Designing a small binder for a DJ-1/PfpI domain-containing protein

The target is a DJ-1/PfpI domain-containing protein from Alphaproteobacteria.

Target sequence: MEKTLVGKKVAILVANGFEESHMTDLHKTLVETGAEVKIVSPEKGVVNSWHDNNWGHFFPANAHLPTSMSHHFDAVIVPGGTRHVARLASNPQTARFMRGFMEDNKPIALFEDAVKILAFDGVLEHRNVAAIETIKEDIAALGADIVEETLVVDDMLCTATGELLPLVGKLVGCIQAYEPEAWEAA

Starting binder sequence: NRKEELMKKLSEALKEFWTKMSQLDYDLLTKEEKKEILELANEQVRLVLKLRRIEDTNGSEEEVQEAKKEIEDYLRRADKFYRRAKRRVDRLKQ

The predicted pose of the binder on its target:
């Protein structure tokens, strides 16, 4: 994926409790693409990860969620982590930020339980998504169609379980294929 | 083994220090202090990734000792910043 995203801006949206290994894999992979990467968080200054059933290391929060806008970015990716998903889902600024991506049909990638952050405005109704077993009931209640695959692409909405790198690959493809002028003109 | 134990101790030292650092009231920090916290956090992440790479490649004793020295130098610099920032923030709360 080297230099595939030069000139693009990608948000990694996290709150305290995101799975640490997901972030280290994301950072390594996205840096190789040449994308400008921002860690967007409701936390101030730094955000604490979760690792080995305990708090992990602190990561810089390059951008603060309340002042971040979807039009600053070409795409958003959200790692998994029970605690961080709960924090994001309960924060109305998460819905505002994600709604902007949905409205412009911008690429969104959600790993494992992160799909739950789209619990607003019926945005998951009739969307095809991957979901880990522990969230399937919640996701179905939101009207989503759960596909029994580890990686599901529904237009610009990419969801995955198990392995993060395939999800990043699809996100890169979605970013490269994104045509905002054609979408808006229709 | 002894190398693995040392690398685990170094990783824990970084986590322990940053737990302390994260307790600074971010809203009371100057613009310069906020910038330095982000730089120190990025440097800590680079060191964590270095330890993981050494572990994944079964790195040499020399590589482990180099990482140890870098982390110890880092922690001294970061602690100097922490103490200065904490004194200033504590005075604001008087």
């Amino acid at each position: 994926m080297e230099k595939t995203l030069v000139g693009k801006k990608v948000a990694i949206l996290v709150a305290n409790g995101f799975e640490e290994s997901h972030m280290t894999d994301l950072h390594k992979t996205l840096v190789e693409t040449g994308a400008e990467v921002k860690i967007v968080s409701p936390e101030k200054g730094v955000v604490n990860s979760w690792h080995d059933n305990n708090w992990g290391h602190f990561f810089p929060a390059n951008a603060h969620l309340p002042t971040s806008m979807s039009h600053h970015f070409d795409a958003v990716i959200v790692p998994g982590g029970t605690r961080h998903v709960a924090r994001l889902a309960s924060n109305p600024q998460t819905a505002r930020f994600m709604r902007g991506f949905m409205e412009d049909n911008k690429p969104i990638a959600l790993f494992e339980d992160a799909v739950k952050i789209l619990a607003f405005d019926g945005v998951l109704e009739h969307r095809n998504v991957a979901a880990i077993e522990t969230i399937k009931e919640d996701i179905a209640a939101l009207g989503a169609d759960i596909v029994e695959e580890t990686l599901v692409v529904d237009d610009m909405l990419c969801t995955a379980t198990g392995e993060l790198l395939p999800l990043v690959g699809k996100l890169v493809g979605c970013i490269q294929a994104y045509e905002p002028e054609a979408w808006e003109a229709a | 083994n002894r190398k693995e134990e040392l690398m685990k101790k170094l990783s824990e030292a970084l986590k322990e220090f940053w737990t302390k650092m994260s307790q600074l009231d971010y809203d009371l920090l100057t613009k310069e202090e906020k910038k330095e916290i982000l730089e120190l956090a990025n440097e800590q992440v680079r060191l964590v990734l270095k330890l993981r790479r050494i572990e994944d490649t079964n790195g040499s004793e020399e590589e482990v000792q180099e990482a140890k020295k870098e982390i110890e130098d880092y922690l001294r610099r970061a602690d100097k910043f922490y103490r200065r920032a904490k004194r200033r923030v504590d005075r604001l709360k008087q």

All structures and outcomes here are computed rather than measured, so real binding may differ.

Variant 1. The starting design is our first baseline. We put arginine in place of the binder's Lys15, a first-helix residue that hydrogen bonds to the backbone of target Trp55 and rests against Gly56 and His57. According to the prediction, this variant binds about as well as the baseline. Arginine keeps the contacts with Gly56 and His57 but loses the hydrogen bond, which suggests that a long, positively charged side chain matters more than that particular bond. Lysine stays.

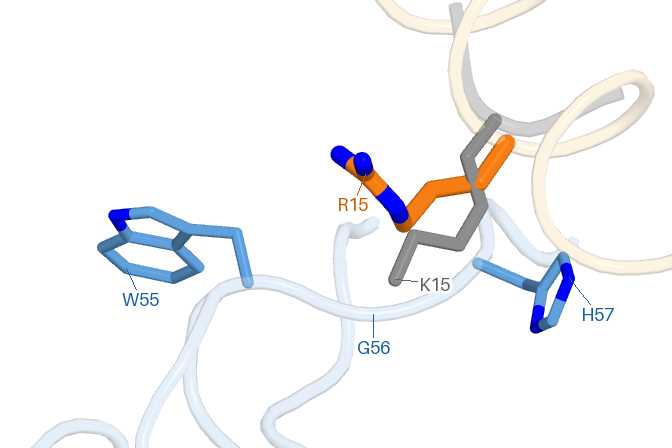
Arginine in place of Lys15 near target Trp55, Gly56 and His57, with the old side chain gray, the new one orange and target residues blue. Each close-up shows one of several predicted models, with close polar atoms joined by dashes; the text follows the consensus of the predictions, so the two can differ.

Variant 2. Next comes aspartate in place of Ser11, also in the binder's first helix, where the serine hydrogen bonds to target His57. The short version: likely better binding. Asp11 bonds to His57 through its side chain, and its backbone now does so too. A carboxylate is a good partner for a histidine ring NH, and probably holds this part of the helix more firmly. This variant becomes the baseline.

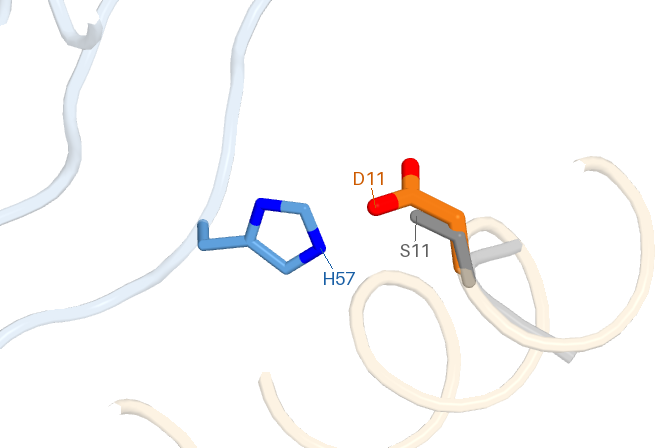
Aspartate in place of Ser11, beside target His57.

Variant 3. We try leucine in place of the binder's Lys15, which in the new baseline lies against target Gly56 and His57. Here the binder ends up far worse in predicted binding. The model cannot place it reliably on the target, so there are no new contacts to read. Leucine lacks the reach and the charge that lysine and arginine share, and either loss could be responsible. We keep lysine.

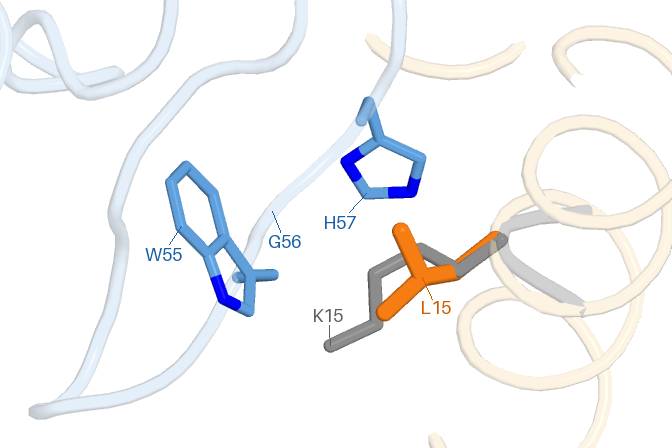
Leucine in place of Lys15, overlaid on the baseline pose with target Trp55, Gly56 and His57.

Variant 4. In the binder's second helix, we put methionine in place of Leu38, which sits against target Pro60. The prediction has this variant binding much as the baseline does. Methionine keeps Pro60 and also reaches target Gly45. Both side chains are nonpolar and similar in size, so they plausibly cover the proline equally well; an added contact need not bring a gain. Leucine stays.

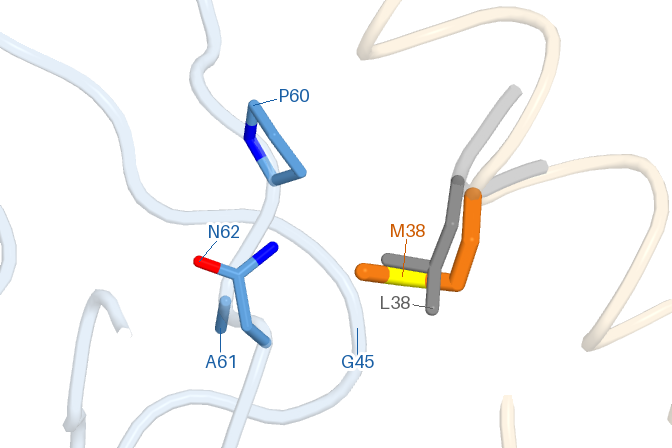
Methionine in place of Leu38, with target Gly45, Pro60, Ala61 and Asn62.

Variant 5. Now take phenylalanine in place of the binder's Lys15, the neighbor of target Gly56 and His57. In short, binding is likely far worse. No dependable arrangement of the complex emerges. An aromatic ring can stack with histidine in principle, but it is rigid and uncharged, and it seems no better than leucine at replacing a flexible, positive side chain. The baseline stands.

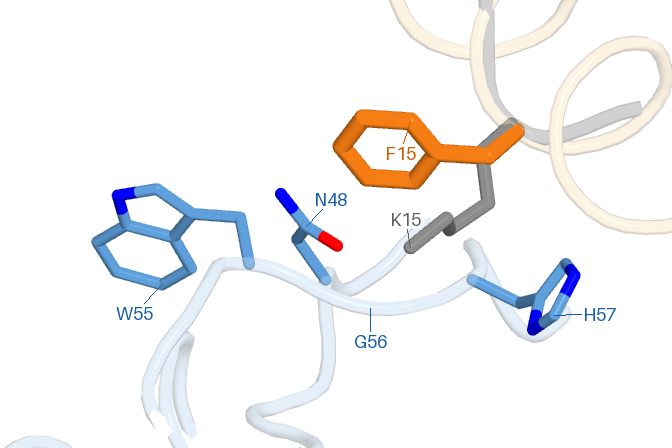
Phenylalanine in place of Lys15, overlaid on the baseline pose with target Asn48, Trp55, Gly56 and His57.

Variant 6. We put alanine in place of Leu49, a residue of the binder's second helix that touches Thr24 in a target helix. With this change, the binder is expected to bind about as well as before. Alanine makes no lasting contact with the target. Since trimming the side chain has no clear cost, the contact with Thr24 probably contributes little. We retain leucine.

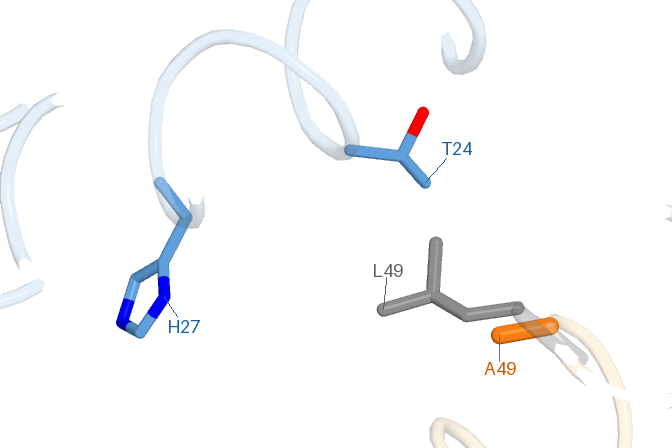
Alanine in place of Leu49, near target Thr24 and His27.

Variant 7. Consider valine in place of the binder's Asp11, which hydrogen bonds to target His57 through both side chain and backbone. According to the prediction, the variant binds worse than the baseline. Valine only grazes His57, and the hydrogen bonds are gone. Serine and aspartate each offer the histidine a side-chain oxygen, and the lack of one in valine is the likely cause. Aspartate stays.

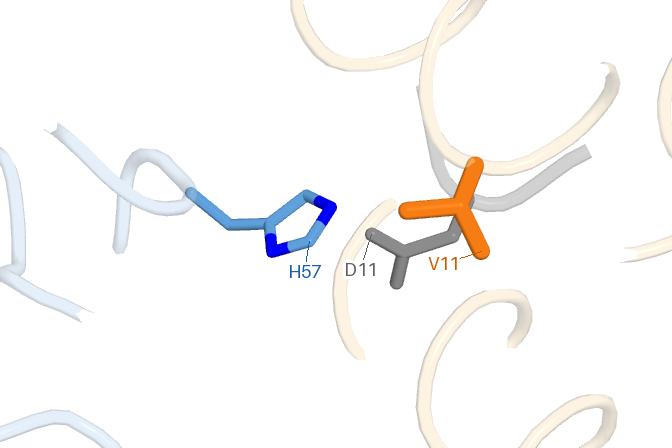
Valine in place of Asp11, beside target His57.

Variant 8. The next change is methionine in place of Thr19, in the binder's first helix, where threonine makes only glancing contact with target Phe58. The short version: likely no change. Methionine often sits well against aromatic rings, yet here its contact with Phe58 is just as faint. The position appears to lie at the rim of the interface, and we keep threonine.

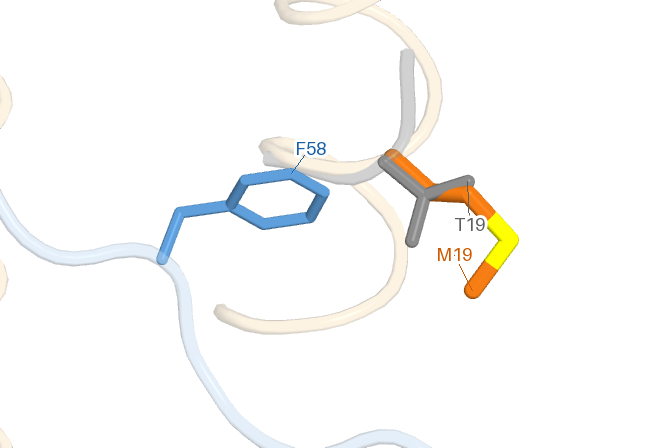
Methionine in place of Thr19, near target Phe58.

Variant 9. We put glutamate in place of Val45, which rests on target Phe59 from the binder's second helix. The binder ends up with far worse predicted binding. Glutamate still touches Phe59, so the partner is the same and the difference presumably lies in the chemistry. A carboxylate pressed against a nonpolar ring gives up favorable contact with water and gets little back. Valine stays.

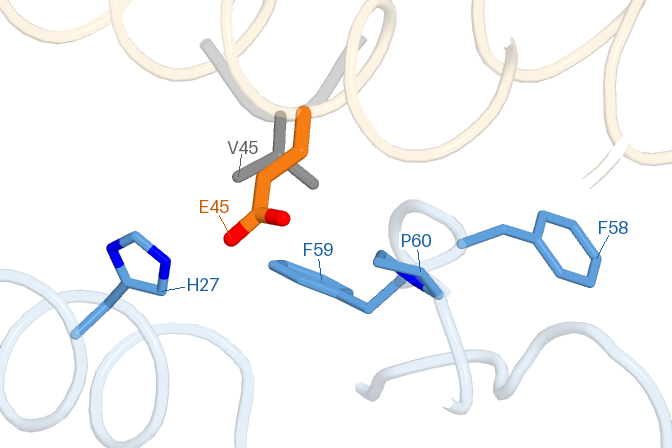
Glutamate in place of Val45, with target His27, Phe58, Phe59 and Pro60.

Variant 10. Here we have glutamate in place of the binder's Lys15, alongside target Gly56 and His57. The prediction puts this variant far below the baseline in binding, and gives it no trustworthy position on the target. Glutamate is polar and fairly flexible, so those traits alone seem insufficient. Taken with arginine, leucine and phenylalanine, it points to a need for a long side chain with a positive tip, although the contacts reveal no acidic partner on the target. Lysine is retained.

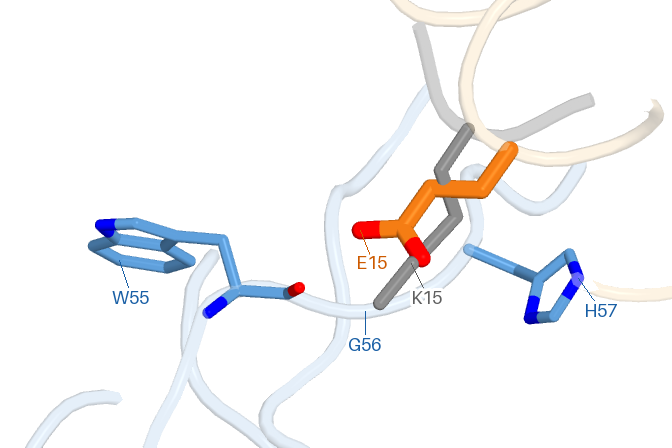
Glutamate in place of Lys15, with target Trp55, Gly56 and His57.

Variant 11. We try lysine in place of Leu14, a residue in the binder's first helix that just brushes target His57. In brief, expect far worse binding. The model finds no convincing way to seat the binder. So faint a contact does not explain so large a loss. Leucine may help hold the binder's own helices together, or the charge may land somewhere too enclosed for it. The baseline is unchanged.

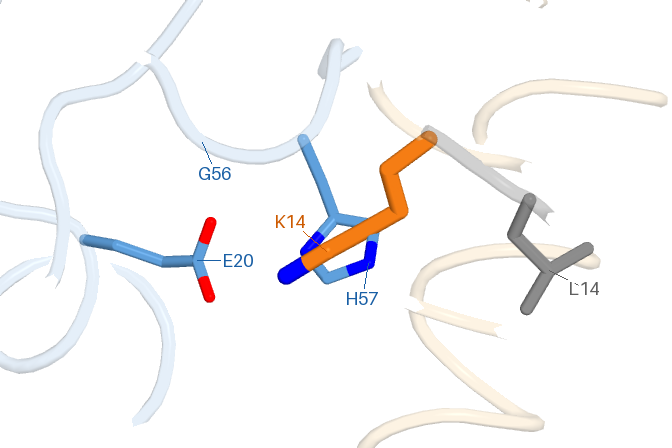
Lysine in place of Leu14, overlaid on the baseline pose with target Glu20, Gly56 and His57.

Variant 12. Next is tyrosine in place of the binder's Asp11, the hydrogen-bonding partner of target His57. This time the binder comes out far worse in modelled binding. The bond from its backbone survives, but the side chain now leans on His57 without bonding to it. Tyrosine does carry an oxygen, though at the far end of a bulky ring. Comparing serine, aspartate, valine and tyrosine, we infer that this site suits a short side chain with a hydrogen-bonding group near the helix. Aspartate stays.

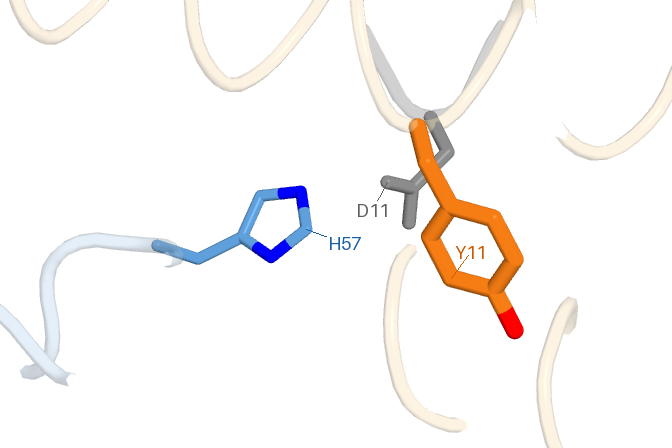
Tyrosine in place of Asp11, beside target His57.

Variant 13. We put phenylalanine in place of the binder's Thr19, which lightly touches target Phe58. According to the prediction, the variant binds no differently from the baseline. The new ring meets Phe58 only marginally, just as threonine and methionine do. Three quite different side chains behave alike, probably because none is placed to engage the target closely. We keep threonine.

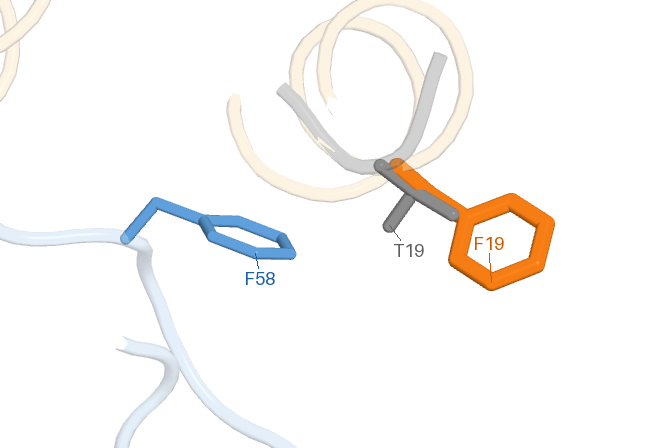
Phenylalanine in place of Thr19, near target Phe58.

Variant 14. Now comes methionine in place of the binder's Leu49, which lies against target Thr24. The short version: binding likely stays about the same. Methionine preserves the contact with Thr24. Recall that alanine gives up this contact with a similar result, so side-chain size seems to matter little here. Leucine stays.

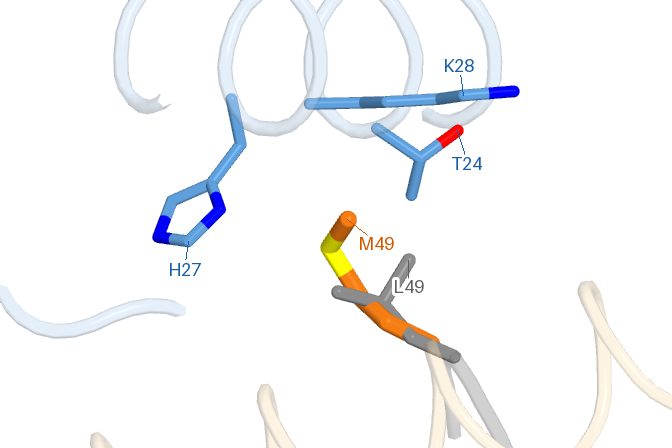
Methionine in place of Leu49, with target Thr24, His27 and Lys28.

Variant 15. We put lysine in place of Ala41, where the binder's second helix meets target Pro60. The binder ends up, by prediction, binding far worse, and its placement on the target becomes uncertain. An alanine in contact with the target implies a close approach, which probably leaves no room for a long, charged side chain. This variant cannot separate the effect of size from that of charge. Alanine stays.

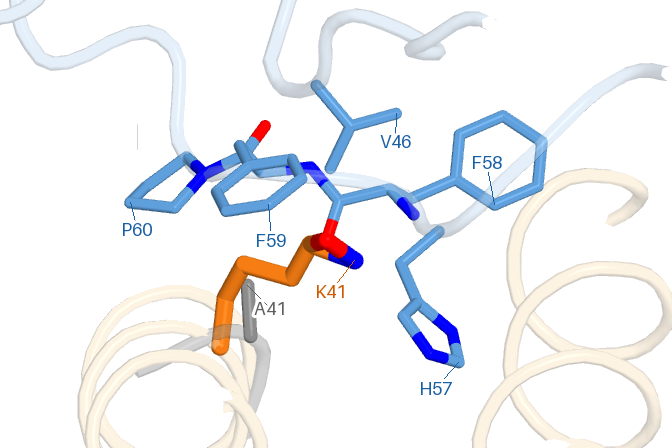
Lysine in place of Ala41, with target Val46, His57, Phe58, Phe59 and Pro60.

Variant 16. We try phenylalanine in place of Ile37, a residue in the binder's second helix that scarcely reaches target Val46. The prediction has this variant binding better than the baseline. The ring settles against both Val46 and the adjacent Gly45. Glycine has no side chain and leaves its backbone accessible, so a broad, flat ring can plausibly cover surface that isoleucine misses. We adopt the change.

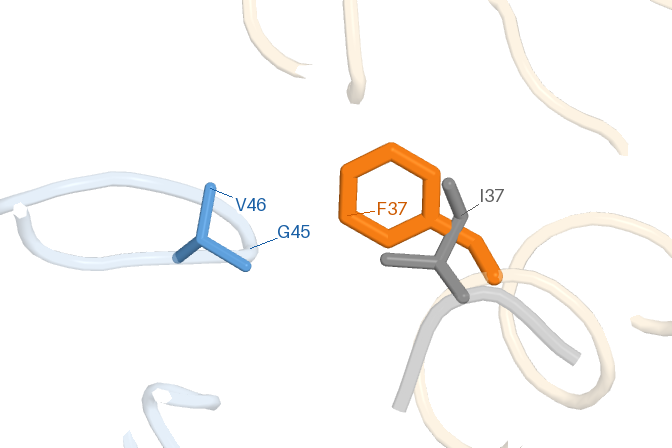
Phenylalanine in place of Ile37, with target Gly45 and Val46.

The best design is variant 16, which carries aspartate in place of Ser11 and phenylalanine in place of Ile37. It is predicted to bind far better than the starting design, and its interface is modelled with confidence.

Final binder sequence: NRKEELMKKLDEALKEFWTKMSQLDYDLLTKEEKKEFLELANEQVRLVLKLRRIEDTNGSEEEVQEAKKEIEDYLRRADKFYRRAKRRVDRLKQ

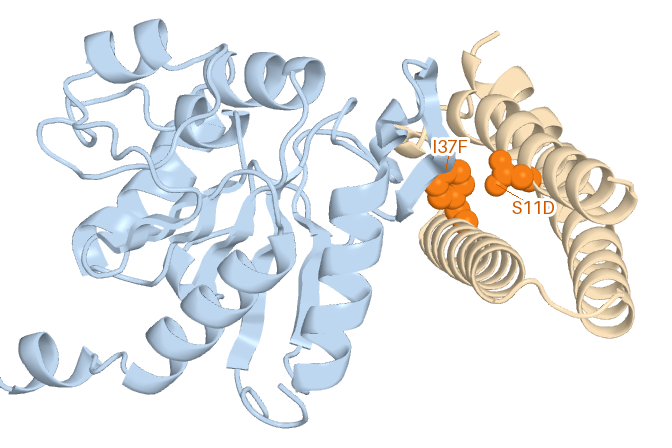
The whole final complex, with the target pale blue, the binder pale orange and the side chains that differ from the start as orange spheres.

What does this target want from a binder? The predictions favor close complementarity to the target strand from Trp55 to Pro60, with polar groups near its start and nonpolar ones farther along. They favor a short hydrogen-bonding residue at binder position 11, aspartate above serine, to meet target His57. At binder position 15, beside target Trp55 and Gly56, they favor lysine or arginine. Small nonpolar side chains suit the close approach of binder Val45 to target Phe59 and of binder Ala41 to target Pro60. A phenylalanine at binder position 37 adds cover over target Gly45 and Val46.

Other contacts appear in the final model but are not tested by any variant. Binder Trp18 lies against target Val46 and Phe58, and binder Gln44 hydrogen bonds to the Phe58 backbone. Binder Asp27 and Arg52 form salt bridges with target Lys44 and Glu20, respectively.

Binder positions 19, 38 and 49 tolerate the changes tried, with no predicted gain. The predictions argue against valine or tyrosine at binder position 11, against nonpolar or acidic residues at 15, and against the charged replacements tried at nonpolar sites: lysine at 14 or 41 and glutamate at 45.